An isoleucine near the end of a helix marks the site on this target, an XRE family transcriptional regulator from Streptomyces. It offers a nonpolar patch among arginines and glutamates, just before the chain turns into a short loop. The binder is an antibody Fv, with VH and VL each numbered sequentially. All structures and binding outcomes described here are computed, and none has been measured.

Target sequence: MAKARRTRPVAAEVRDEYAATRLRHELGFAVRTRRIELGLSQEEVGRRAHMTQSAVARFEAGGTVPSLPVLDRLAGALQLDLRVEMTPHAAGA

Starting design: VH: QVQLVQSGAEVKKPGASVKVSCKAFGYTFTSDNIHWVRQAPGQGLEWVGWIVPKLGKTNYAQKFQGRVTMTRDTSISTAYMELSRLRSDDTAVYYCARLDVKLLISDIWGQGTMVTVSS VL: DIQMTQSPSSVSASVGDRVTIACRASESIAGYLNWYQQRPGKAPQLLIYAASRLQSGVPSRFSGSGSGTDFTLTINSLQPEDFATYYCQQDLDVPLTFGGGTKLEIK

At the start, VH surrounds that isoleucine, target Ile36, and reaches across the loop at Gly39, while VL faces target Arg32, Arg35, Ser41 and Gln42. Each variant is built on the running best and compared with it.

VL L92K, in CDR-L3, gives a better predicted binder than the start. The leucine hydrogen-bonds to target Arg32 and Arg35 through its backbone. Lysine keeps those bonds and also rests against target Gln42, so a long side chain with a polar tip may suit these polar surroundings better. The mutation is carried forward.

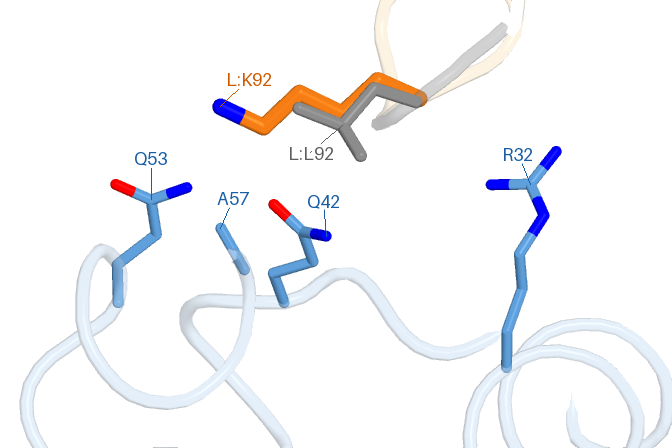
VL L92K, with the old side chain in gray, the new one in orange, and target Arg32, Gln42, Gln53 and Ala57 in blue. Here and below, any dashes link polar atoms that lie close in one sampled model; the text follows the consensus of the predictions, so the two can differ.

With VH N33Q/L104G, predicted binding is weaker, and the pair is dropped. In CDR-H1, glutamine preserves the asparagine's hydrogen bond to the backbone of target Ile36. In CDR-H3, the leucine lies against target Phe29, Arg32 and Ile36, whereas glycine only grazes the latter two. VH Val101 gains contact with Ile36, apparently too little to compensate. Lost nonpolar packing is the likely cause, though neither mutation is tested alone.

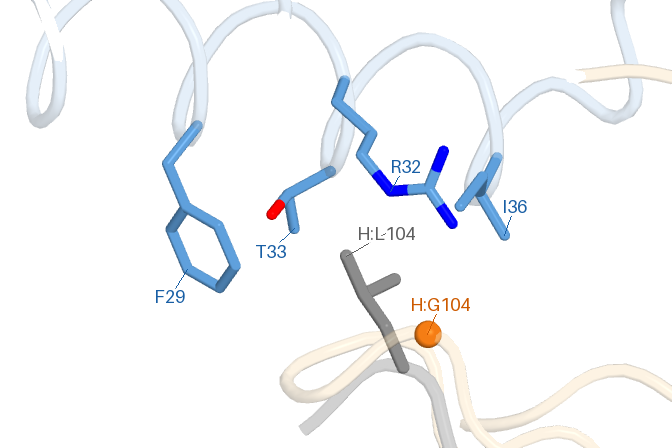
VH L104G beside target Phe29, Arg32, Thr33 and Ile36.

VH V52N, in CDR-H2, is computed to be unfavorable and is not kept. Valine only brushes target Glu37, Leu38 and Gly39, while asparagine settles against Glu37. Its neighbors rearrange: VH Asn59 gains a hydrogen bond to the backbone of Gly39, VH Leu55 shifts from Leu38 to Glu37, and VH Lys57 shifts from Gly39 to Leu38, losing its salt bridge with target Glu44. A closer contact at one position may come at the expense of the whole loop's fit.

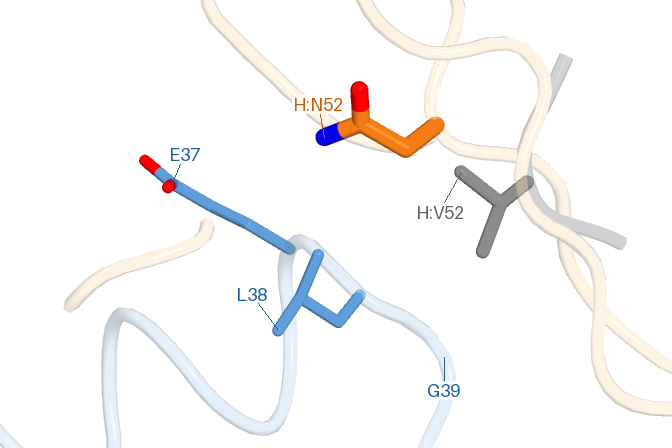
VH V52N with target Glu37, Leu38 and Gly39.

The CDR-L3 variant VL D93Y is far inferior by the score and is set aside. Aspartate forms a salt bridge with target Arg35, fits against target Ser41 and Gln42, and hydrogen-bonds to the Gln42 backbone. With tyrosine, the complex cannot be modelled reliably. A large neutral ring presumably cannot replace a compact carboxylate that pairs with a positive charge and accepts a backbone hydrogen bond at once.

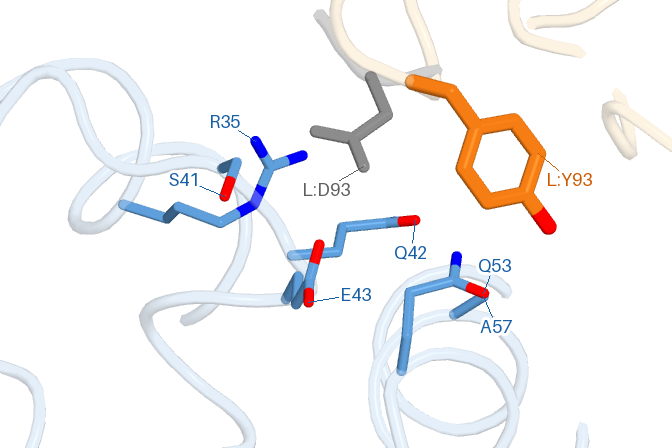
VL D93Y laid onto the running best's pose, near target Arg35, Ser41 and Gln42.

Further along CDR-L3, VL L96Y makes predicted binding stronger and joins the running best. Leucine has no consistent contact with the target, and tyrosine just reaches target Ile36. So light a touch does not explain the gain well. The ring may fill space or support nearby loops, since this position usually lies where VL meets VH.

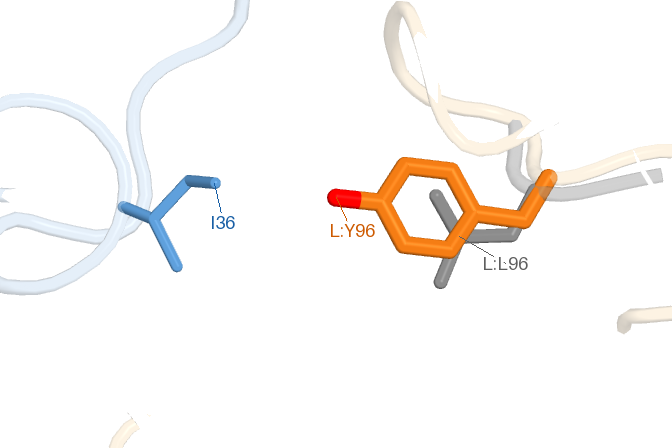
VL L96Y and target Ile36.

The combination VH V101L/VL Y32F is superior by the score. In CDR-H3, leucine lies against target Glu37, as valine does. In CDR-L1, phenylalanine keeps the ring against target Arg32, gives up the tyrosine's hydrogen bond to the backbone of target Glu60, and gains contact with target Ala61. VL Lys92 also trades its packing against target Gln42 for a backbone hydrogen bond. A better nonpolar fit may outweigh the lost hydroxyl, but the credit cannot be assigned to either mutation. Both are carried forward.

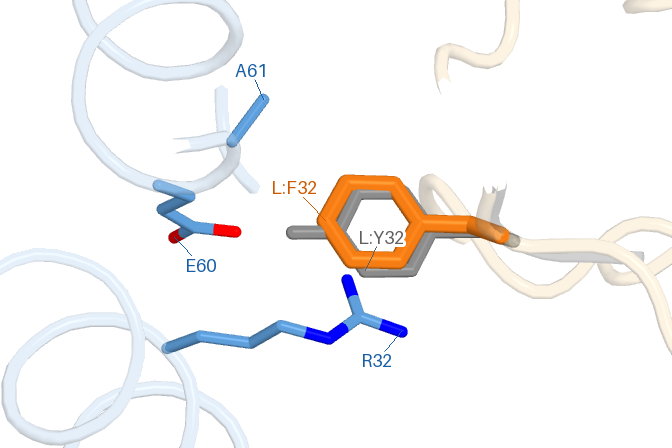
VL Y32F with target Arg32, Glu60 and Ala61.

VL F32Y/K92W is a much poorer predicted binder, so the running best stands. The restored tyrosine contacts target Arg32 but lacks the phenylalanine's contact with target Ala61. Tryptophan reaches target Ala57 and Ala61, yet the backbone hydrogen bond from its position to target Arg35 disappears, and VL Asp93 parts from target Ser41. The bulky indole may displace CDR-L3, although its effect is not separated from the tyrosine's.

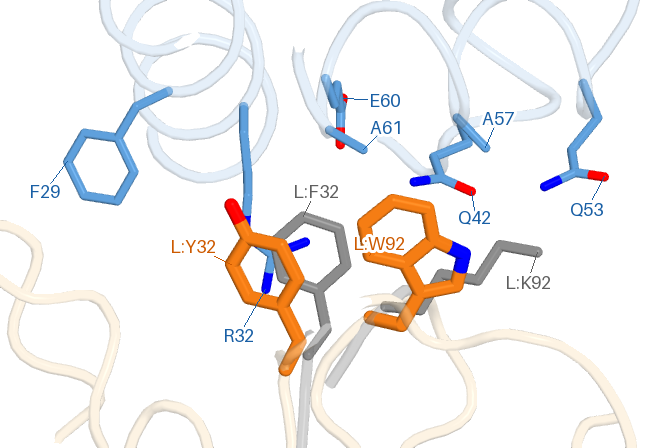
VL F32Y/K92W among target Arg32, Gln42, Ala57, Glu60 and Ala61.

VH N59H leaves predicted binding about the same and is not adopted. In the running best, this CDR-H2 asparagine only skims target Gly39 and Ser41, and histidine is similarly loose beside target Ser41 and Glu44. Exchanging one marginal polar contact for another seems to matter little.

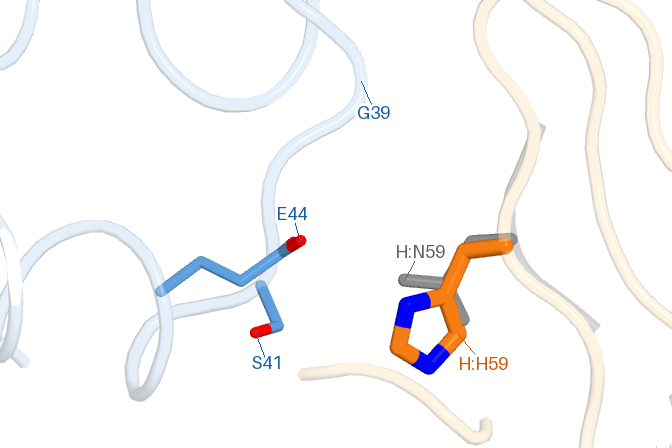
VH N59H near target Gly39, Ser41 and Glu44.

For VH L99Y/VL D93Y, predicted binding is far weaker, and neither mutation is kept. The CDR-H3 leucine normally sits against target Ile36, and the aspartate engages target Arg35, Ser41 and Gln42. The variant has no dependable placement from which to read new contacts. Since VL D93Y alone causes a large predicted loss, this pair says little about tyrosine at VH position 99.

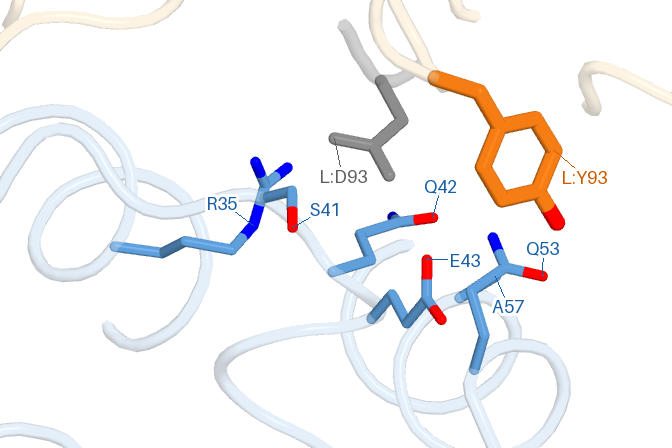
VL D93Y from the paired variant, superimposed on the running best's pose beside target Arg35, Ser41 and Gln42.

VL F32L is inferior by the score, and phenylalanine stays. Leucine still meets target Arg32 but loses the ring's contact with target Ala61, and VL Lys92 loses its backbone hydrogen bond to Arg32. A flat aromatic face is a common partner for arginine, and here it may hold Arg32 in place for CDR-L3.

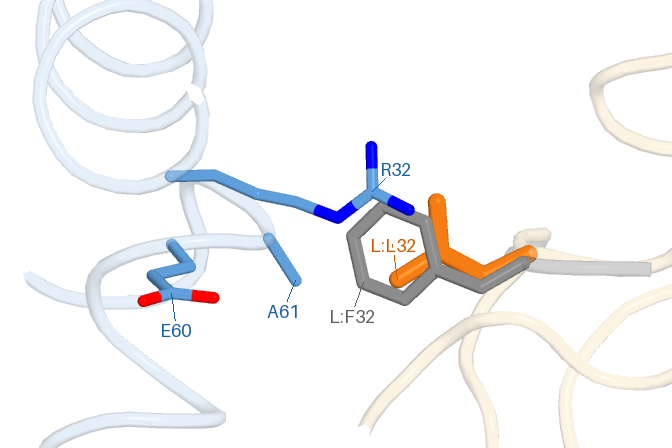
VL F32L beside target Arg32, Glu60 and Ala61.

In CDR-H3, VH L104F is computed to be strongly unfavorable and is discarded. Leucine nestles among target Phe29, Arg32, Thr33 and Ile36, along one face of the helix. Phenylalanine yields no trustworthy structure of the complex, plausibly because its rigid ring is too large for the space. Together with the earlier glycine-containing pair, this suggests that shape matters here as well as hydrophobicity.

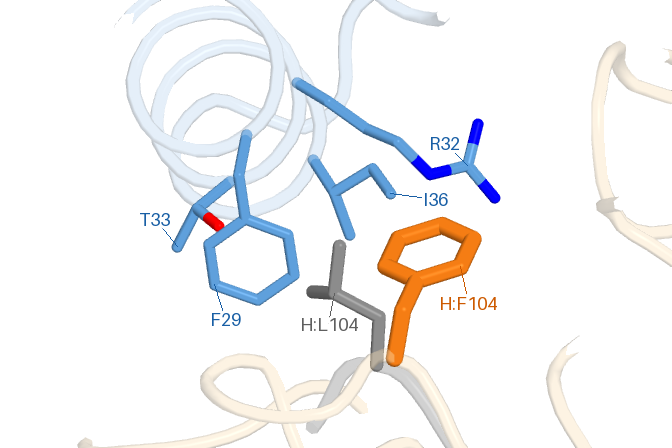
VH L104F placed on the running best's pose, with target Phe29, Arg32, Thr33 and Ile36.

VH V52K produces a far poorer predicted binder and goes no further. Valine makes only glancing contact with the target from Ile36 to Gly39, and with lysine the binding arrangement becomes uncertain. Although a positive charge might seem to suit target Glu37, both lysine and asparagine do worse than valine. The likely inference is that this is a confined space, poorly suited to a long or polar side chain.

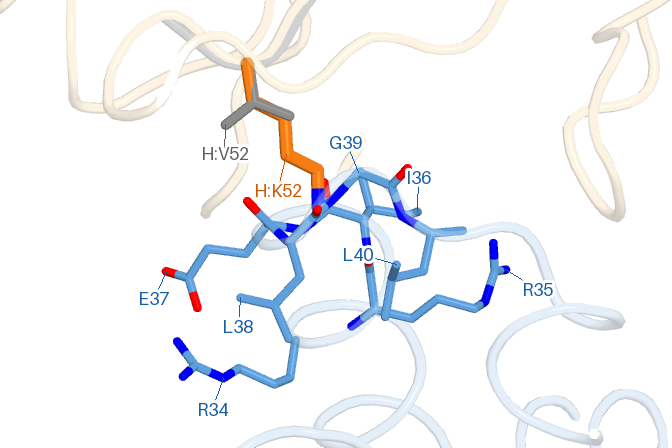
VH V52K overlaid on the running best's pose, along the target from Arg34 to Leu40.

Predicted binding is much weaker with VH L99W, so leucine is retained. Both side chains contact target Ile36, and the differences appear on the other chain. VL Phe32 gains contact with target Glu60, but VL Lys92 loses its backbone hydrogen bond to target Arg35, and VL Val94 leaves target Ser41. Extra bulk near the center may shift the target away from CDR-L3.

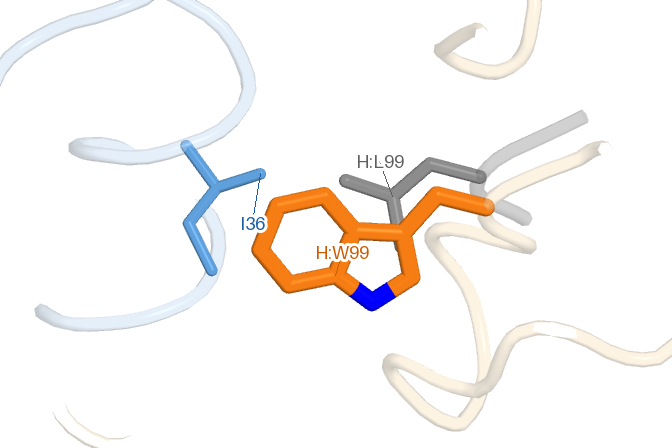
VH L99W next to target Ile36.

VL K92E is about level by the score, and lysine remains. Glutamate makes the same backbone hydrogen bonds to target Arg32, Arg35 and Gln42. Because reversing the charge changes so little, lysine's earlier advantage over leucine probably does not come from being positive. A flexible, polar side chain that leaves the backbone undisturbed fits all the variants at this position.

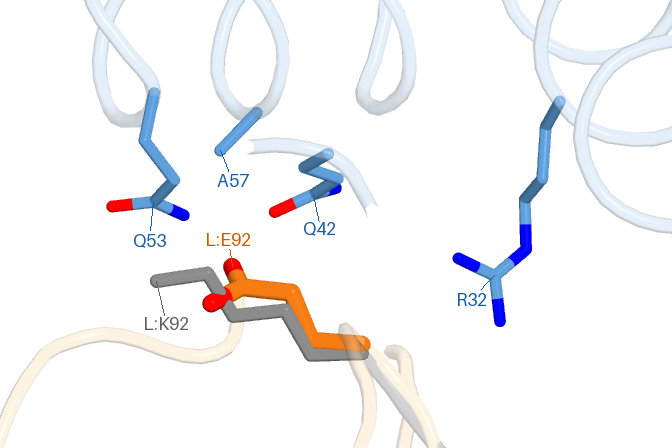
VL K92E with target Arg32, Gln42, Gln53 and Ala57.

The CDR-H2 mutation VH K57N is computed to be roughly neutral and is not taken up. Lysine lies against target Gly39, hydrogen-bonds to its backbone, and forms a salt bridge with target Glu44. Asparagine replaces all this with a hydrogen bond to the backbone of target Leu38. The new bond may compensate, or the salt bridge may be worth little, as is common where water competes for the charges.

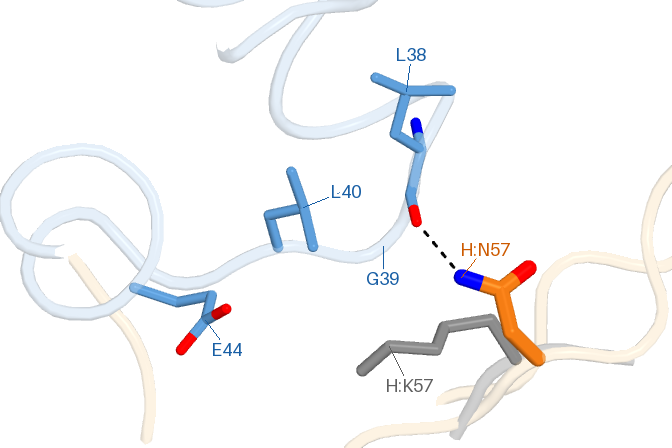
VH K57N near target Leu38, Gly39, Leu40 and Glu44.

With VL V94Y, in CDR-L3, predicted binding is essentially unchanged, and valine is kept. Valine contacts target Ser41, and tyrosine extends this to target Leu40. Elsewhere, VH Lys57 loses its salt bridge with target Glu44, VH Leu99 loses contact with target Ile36, and VL Lys92 exchanges its backbone hydrogen bond to target Gln42 for packing. The gains and losses appear to cancel.

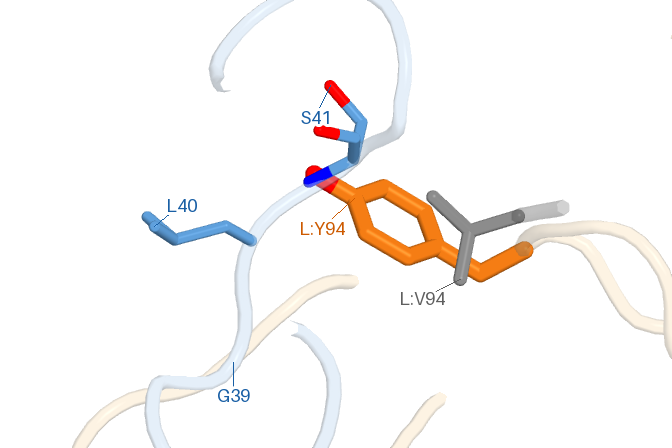
VL V94Y beside target Gly39, Leu40 and Ser41.

The best design overall carries VH V101L and VL Y32F/L92K/L96Y. It is a far better predicted binder than the start, and its interface is modelled with confidence.

Final design: VH: QVQLVQSGAEVKKPGASVKVSCKAFGYTFTSDNIHWVRQAPGQGLEWVGWIVPKLGKTNYAQKFQGRVTMTRDTSISTAYMELSRLRSDDTAVYYCARLDLKLLISDIWGQGTMVTVSS VL: DIQMTQSPSSVSASVGDRVTIACRASESIAGFLNWYQQRPGKAPQLLIYAASRLQSGVPSRFSGSGSGTDFTLTINSLQPEDFATYYCQQDKDVPYTFGGGTKLEIK

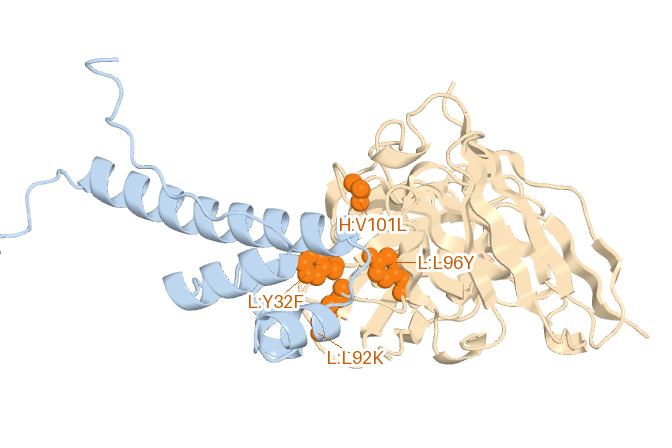
The whole final complex, with the target in pale blue, the binder in pale orange, and the side chains that differ from the start as orange spheres.

Against this target, the predictions favor a closely fitted nonpolar surface around Ile36. Leucines at VH positions 99 and 104 supply it together with VH Trp50, while VH Asn33 hydrogen-bonds to the isoleucine's backbone and a small valine suits VH position 52. Tyrosine is preferred to leucine at VL position 96. Leucine at VH position 101, against target Glu37, is supported only jointly with VL Y32F.

Beside that patch, the predictions favor acidic partners for the target's arginines: VL Asp93 for Arg35, and VL Asp91, which is never varied, for Arg32. An aromatic ring at VL position 32 suits target Arg32 and Ala61, and VL position 92 does best with a flexible polar residue of either charge that preserves its backbone hydrogen bonds. VH positions 57 and 59 and VL position 94 tolerate the substitutions tried.

The predictions argue against replacing VL Asp93 with a bulky neutral residue, removing the ring at VL position 32, or putting a polar or long side chain at VH position 52. Large aromatics are best avoided at VH positions 99 and 104, and probably at VL position 92, while stripping away the VH Leu104 side chain also appears costly.